# Nanobody mutants against a Burkholderia DUF2622 domain-containing protein

Target, the Burkholderia DUF2622 domain-containing protein: MARFVVRVELHSATWQDYENLHVRMNAIGLGRKIQGANGVWHDLPPAEYYGEGDVSRDDVLAGVKAVAEKVKTSFSVLVTESVTSAWYNLPLSK

Starting nanobody, numbered sequentially along the chain: QVQLVESGGGSVQAGGSLRLSCAASGVTSSTLGMGWFRQAPGKQREFVAAILLSDGSTYYADSVKGRFTITRDNAKNTMYLQMDSLKPEDTAVYYCNAVSSDDRGGPRRYWGQGTQVTVSS

Folding the sequences together gives this model.
């Protein structure tokens, strides 16, 4: 089971564009929350996403590109396959 | 929990067509999207197509655009993949999947067992 952290930057975008992006990303298994070792969920920073799956990094990138294209014509995407993650001061999810 | 059963796989000659079906049970209002992935021998599973349940938006891998069409019958909780102009490189096991949101959790992905598609040259 591979783990992925994804960052998307929509160029010349509104806050509504990012809300649209979040909904579409969530539907392909990339949410804006991450779970700590203690089972507690935290909100990721803006435009960061986390997901797990038996898929390749390149496939994750292809899916994210397809989703982002529906929101804006110009964007940047970074997909990282992670071993683990650590953080400081991420808000607790509600 | 969501359970997914694929059908419609088989053998076909290049240039032919097939239609895959994915019957879903346990689908709730928390189900966000459905889609298809495929895995050729010795390769990792790759994205093929997806449909967003809220507005019906569809997404395709570049390798299948214009040849494959994903649709959904809401009344039957069944998703379809129409595959036209098939090529030998489309040979793979095709898996349907669903993504659901759960309370206090992020999205969760569910997989079917797969159906074999074989395209002969």

All structures were computer models, and all effects on binding were predicted from their interfaces rather than measured.

## 1. V99P and G106F

The CDR3 changes V99P and G106F were disfavored by the calculation relative to the starting design, the initial baseline. V99 had rested against target A27, I28 and G29, while G106 had grazed target W41. The mutant could not be placed reliably. Both changes restrict backbone freedom, which may have disturbed the loop.

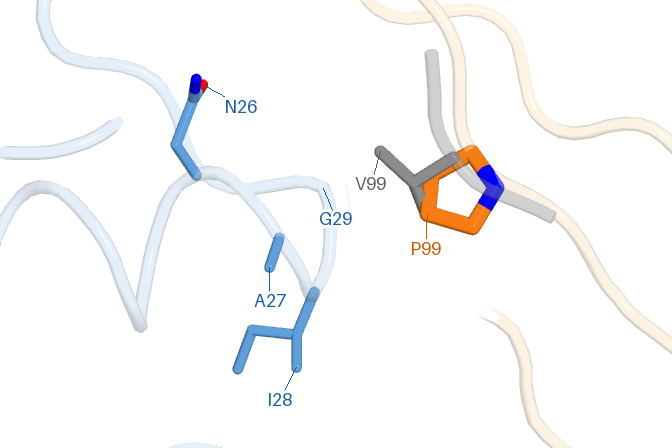
V99P laid onto the baseline pose near target N26, A27, I28 and G29, with the old side chain gray, the new one orange and target residues blue. Only one of the repeated predictions is pictured each time, with dashes for its possible hydrogen bonds; the text counts only contacts that most of the models share.

## 2. Y59E and G106Y

Y59E in CDR2, combined with G106Y, was predicted to impair binding. Y59 had hydrogen-bonded to target R24 and lain against A66, V67 and K70. No dependable model emerged. Glutamate might complement the target's basic residues, but it lacks a ring to cover their nonpolar neighbors. The added bulk at binder position 106 could also have contributed.

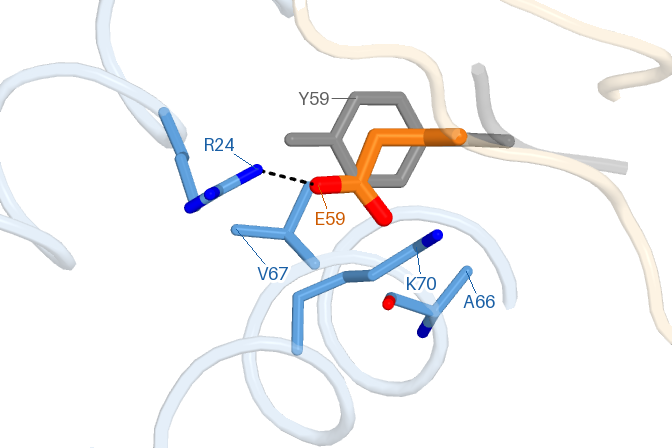
Y59E with target R24, A66, V67 and K70.

## 3. S57L and Y59E

The calculation disfavored S57L together with Y59E. Both original CDR2 residues had hydrogen-bonded to target R24, which a leucine side chain cannot do. The binding orientation was uncertain, so any harm from losing the hydroxyl or the neighboring ring remained an inference.

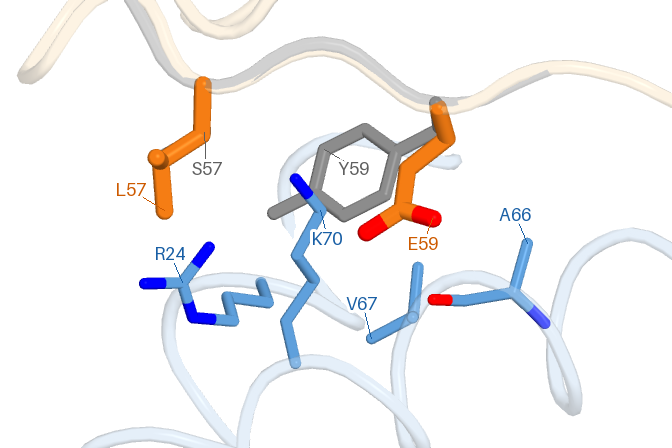
Y59E and S57L laid onto the baseline pose near target R24, A66, V67 and K70.

## 4. G106R

G106R left predicted binding essentially unchanged. Where glycine had only brushed target W41, arginine lay against both W41 and K33, and binder P107 gained contact with target N26. The position could evidently hold a long, flexible side chain, but the extra contact brought no advantage, and the baseline was retained.

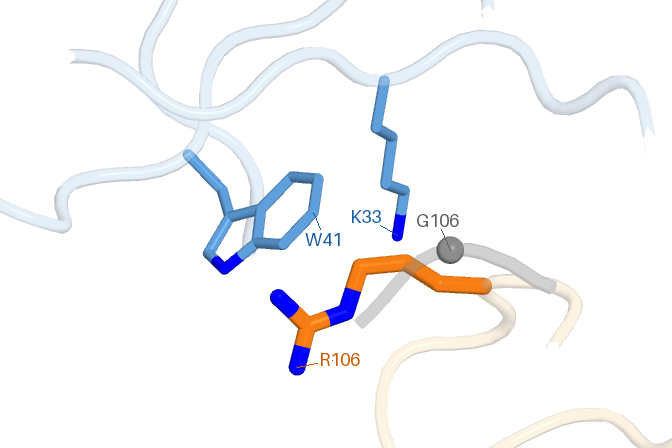
G106R with target K33 and W41.

## 5. L32S

L32S in CDR1 was predicted to improve binding and became the baseline. Leucine had leaned on N26 and A27 in a target helix. Serine kept the A27 contact and hydrogen-bonded to N26, suggesting that this amide preferred a polar partner. Binder P107 also reached target N26, while framework W111 lost contact with target V55.

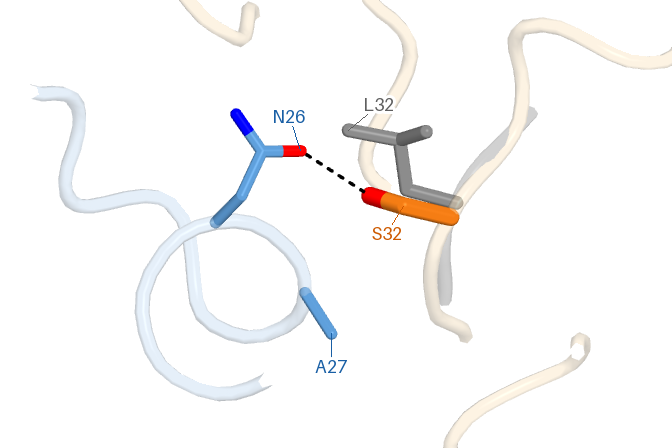
L32S with target N26 and A27.

## 6. S57T and R109Y

S57T paired with R109Y was disfavored by the calculation. Threonine preserved the hydrogen bond to target R24. In CDR3, tyrosine traded arginine's bond to the target I28 backbone for one to the G29 backbone, and touched G29 and E52. Binder Y59 gained contact with target A27, but V99 lost it, and S32 and P107 lost their hydrogen bond and contact, respectively, with target N26. These losses may have outweighed the gains.

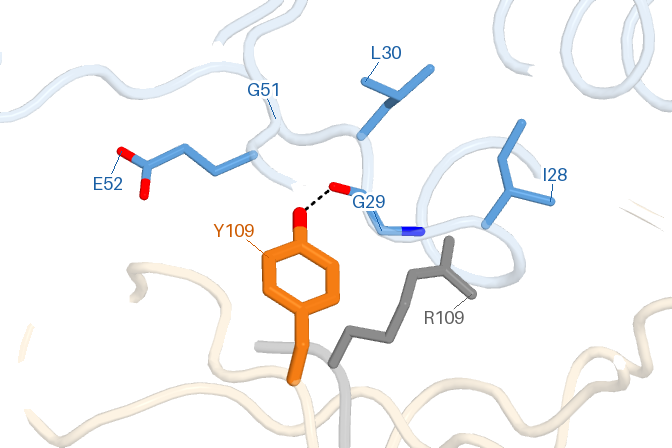
R109Y with target I28, G29, L30, G51 and E52.

## 7. Y59H and G105F

Y59H with G105F made no appreciable difference to predicted binding, and neither was kept. Histidine retained tyrosine's hydrogen bond to target R24 and its contacts with A66, V67 and K70, adding closer contact with R24 and a bond to the A66 backbone. In CDR3, F105 settled against target W41, which glycine had only skirted. Another polar aromatic ring thus seemed acceptable at binder position 59.

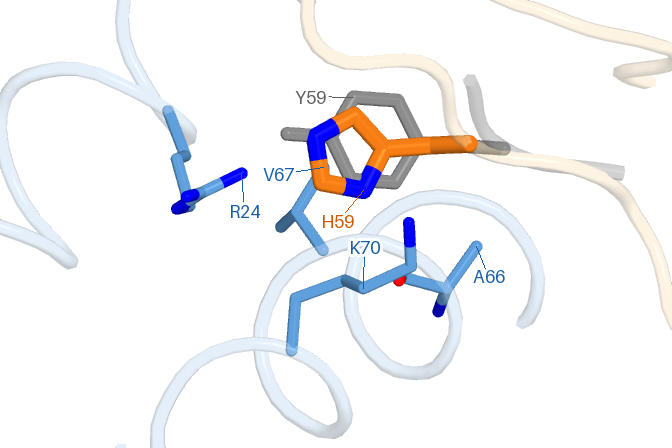
Y59H with target R24, A66, V67 and K70.

## 8. V99W

V99W was predicted to impair binding severely. Valine had fitted against target A27, I28 and G29, where a helix gives way to a loop. With tryptophan, no credible complex was obtained. The indole was probably too large for this closely apposed surface.

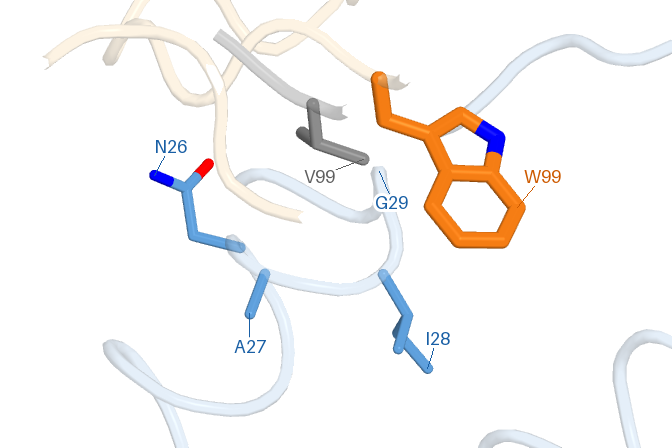
V99W with target N26, A27, I28 and G29.

## 9. G106F and P107A

The calculation strongly disfavored G106F combined with P107A. Proline had contacted target N26, G29, L30 and G31, whereas G106 had hardly reached W41. The mutant's placement was unreliable. Alanine offers less surface than proline, but every mutant with an aromatic residue at binder position 106 had been disfavored, so either change could have been responsible.

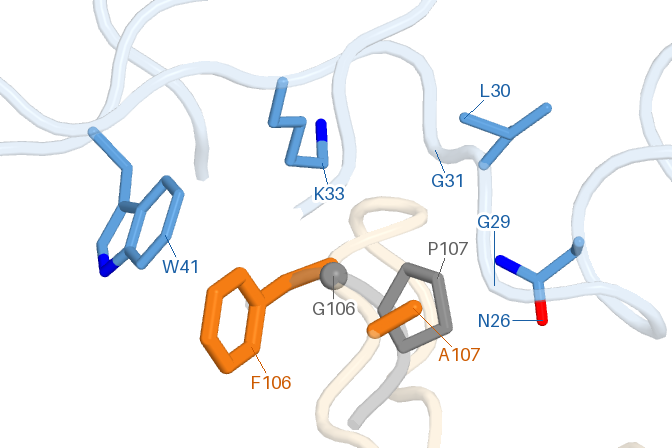
P107A and G106F with target N26, G29, L30, G31, K33 and W41.

## 10. G106R and P107F

G106R and P107F together were predicted to improve binding greatly, and both entered the baseline. R106 lay against target W41, and F107 covered the same target residues as proline: N26, G29, L30 and G31. Binder S32 and L52 gained close contact with target N26, and Y59 with A27. The gain came despite losing a hydrogen bond from S32 to target N26, and the D55 salt bridge and S57 hydrogen bond to target R24.

A broad ring plausibly suits this glycine-rich target loop, whose backbone is little shielded by side chains. G106R alone had been neutral on an earlier baseline, which pointed toward F107, although P107F was not tested separately.

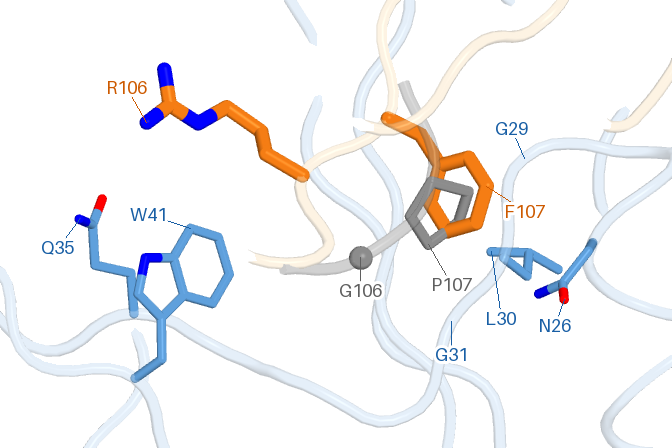
P107F and G106R with target N26, G29, L30, G31, Q35 and W41.

## 11. S32R and R106S

The calculation favored S32R with R106S, and this mutant became the baseline. Binder R32 stayed against target N26 but lacked the hydrogen bond that serine had been making to its backbone. S106 maintained contact with target W41, so that contact did not require a long side chain. The contacts did not explain the gain or show which change supplied it.

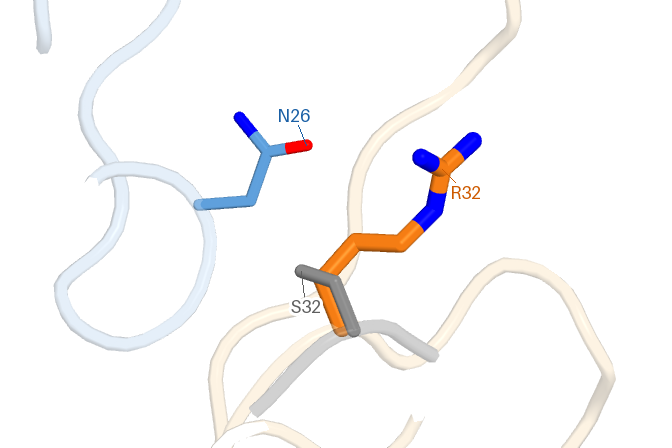
Binder S32R with target N26.

## 12. G105D and F107T

G105D with F107T was predicted to impair binding substantially. Aspartate contacted target G31 and K33 and hydrogen-bonded to the backbone of target R32. Threonine bonded to the target G29 backbone but lost phenylalanine's contacts with N26 and L30. Binder L52, Y59 and R109 lost contact with target N26, A27 and V55, respectively, although binder D55 regained its salt bridge to target R24. The added polar interactions apparently could not replace the lost packing.

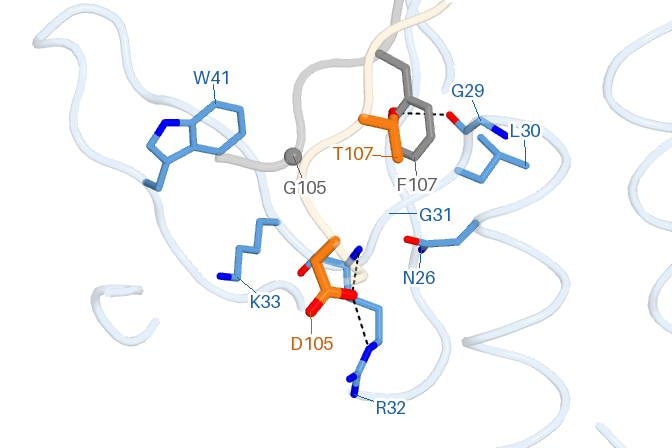
F107T and G105D with target N26, G29, L30, G31, R32, K33 and W41.

## 13. L52I and F107K

L52I plus F107K was strongly disfavored by the calculation. In CDR2, L52 had nestled against target V23, R24, N26 and A27, while F107 had covered N26, G29 and L30. The model gave no trustworthy arrangement. Isoleucine branches closer to the backbone and lysine replaces a ring with a charged chain, so either patch might have been disrupted.

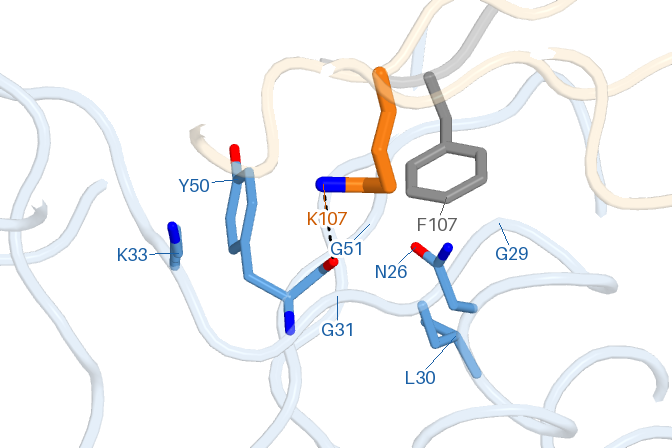
F107K with target N26, G29, L30, G31, K33, Y50 and G51.

## 14. S57A

S57A was predicted to impair binding. In this baseline, serine made only marginal contact with target R24, and alanine did likewise. The contacts therefore offered no explanation, though the hydroxyl may have helped to shape or solvate CDR2.

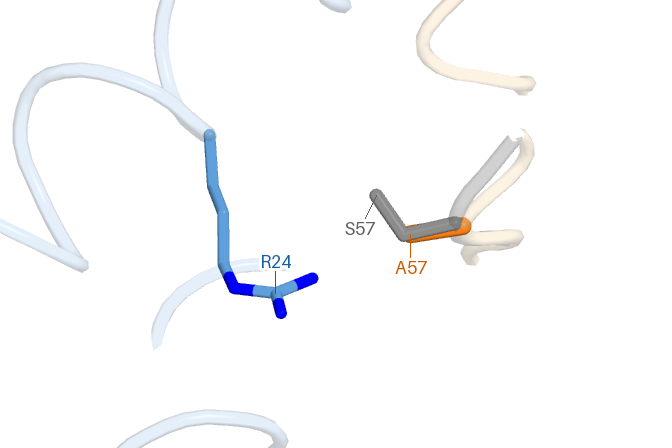
S57A with target R24.

## 15. R32L

R32L, which restored the starting residue in CDR1, was predicted to impair binding sharply. Both side chains lay against target N26, so no lost contact accounted for the effect. Together with mutant 5, the result suggested that this position preferred a polar residue, since serine and arginine were each favored over leucine.

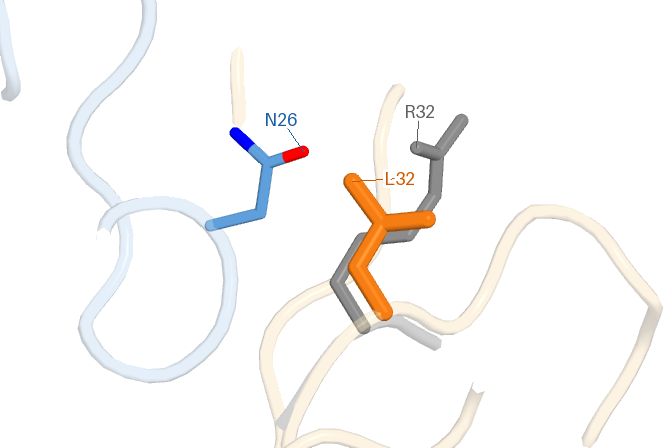
Binder R32L with target N26.

## 16. G33Y and R104F

The calculation heavily disfavored G33Y combined with R104F. G33 in CDR1 had sat at the fringe of target N26 and A27, and R104 in CDR3 had rested on target W41. No convincing pose was found. Tyrosine may have crowded the target helix, but its effect could not be separated from the loss of arginine.

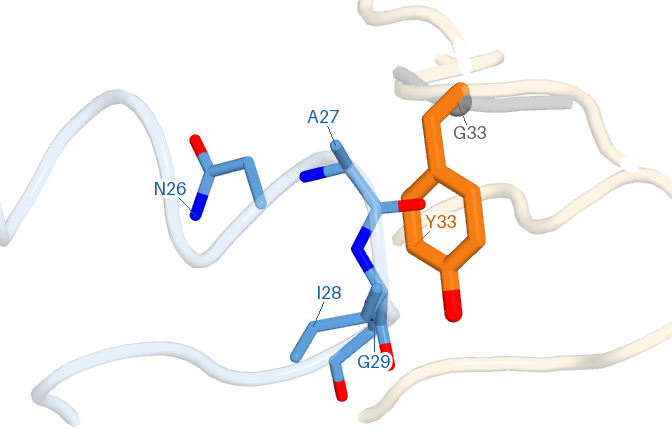
G33Y laid onto the baseline pose near target N26, A27, I28 and G29.

## 17. V99H and F107I

V99H with F107I was predicted to impair binding. Histidine extended valine's contact with target G29 to A27 and I28, and hydrogen-bonded to the A27 backbone. Isoleucine held target G29 and L30 but did not reach N26. Reduced coverage at binder position 107, or crowding at 99, may have offset the new bond.

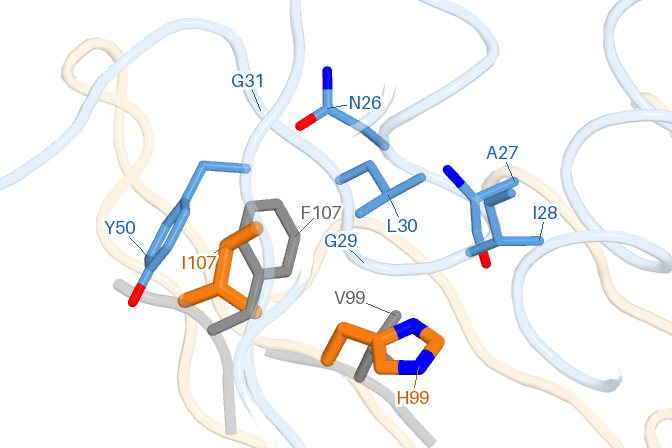
V99H and F107I with target N26, A27, I28, G29, L30, G31 and Y50.

## 18. R104Y and F107K

R104Y together with F107K was disfavored by the calculation. Tyrosine kept arginine's contact with target W41, while lysine touched target G29 and L30 but missed N26. Threonine and isoleucine at binder position 107 had also missed N26, consistent with a role for the ring's breadth, although each was accompanied by another change.

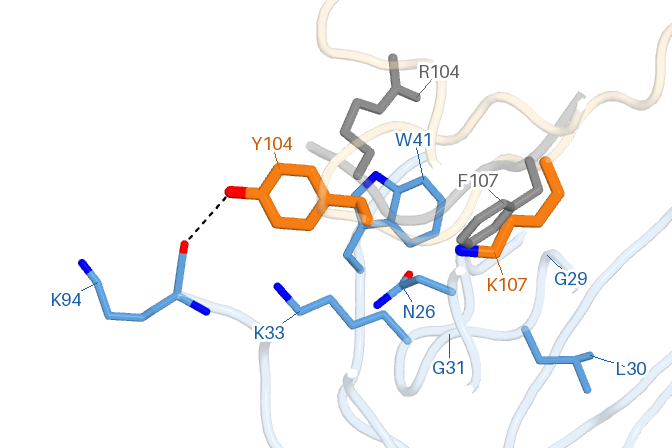
F107K and R104Y with target N26, G29, L30, G31, K33, W41 and K94.

## 19. G105V and R109S

G105V and R109S were jointly predicted to impair binding markedly. G105 had skimmed target K33 and W41, while R109 had hydrogen-bonded to the target I28 backbone and lain against V55. The complex could not be modelled with confidence. Serine is probably too short to span those sites, and valine may have strained CDR3.

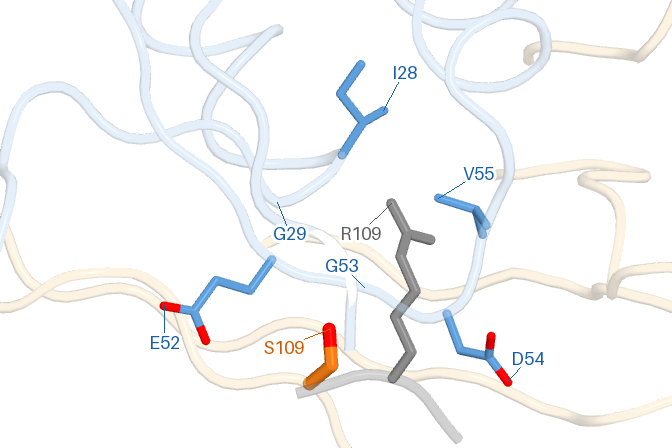
R109S with target I28, G29, E52, G53, D54 and V55.

## Final design and target preferences

The best design was mutant 11, which differed from the start by L32R, G106S and P107F. It was strongly favored over the start by the calculation, and its interface was modelled with confidence.

Final sequence: QVQLVESGGGSVQAGGSLRLSCAASGVTSSTRGMGWFRQAPGKQREFVAAILLSDGSTYYADSVKGRFTITRDNAKNTMYLQMDSLKPEDTAVYYCNAVSSDDRGSFRRYWGQGTQVTVSS

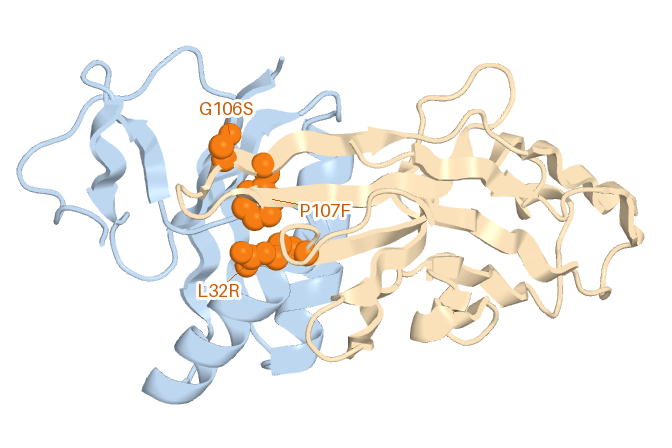
The final complex, with the target pale blue, the binder pale orange and side chains that differ from the start as orange spheres.

The predictions favored close coverage of the target's helix and loop from V23 to L30. On the binder, this meant a broad aromatic ring at 107, a polar residue at 32 beside target N26, and compact valine at 99. Binder L52 lay along the helix, and R109 linked the target I28 backbone to V55.

Binder Y59 joined target R24 to the A66, V67 and K70 patch, where a ring able to hydrogen-bond appeared suitable, and serine was preferred to alanine at 57. Binder R104 and S106 met target W41. Untested binder positions completed the interface: F37 and W111 against target V55, F47 and T58 with backbone hydrogen bonds to target D59 and K70, and D62 and K65 in salt bridges with target K65 and E69, respectively.

The predictions argued against leucine at binder position 32 and tryptophan at 99. With less certainty, because the changes were paired, they also disfavored glutamate at 59, aromatic residues at 106, and replacing F107 or R109. Extra hydrogen bonds or salt bridges did not by themselves improve predicted binding, and the calculation favored keeping the packing around target N26 intact.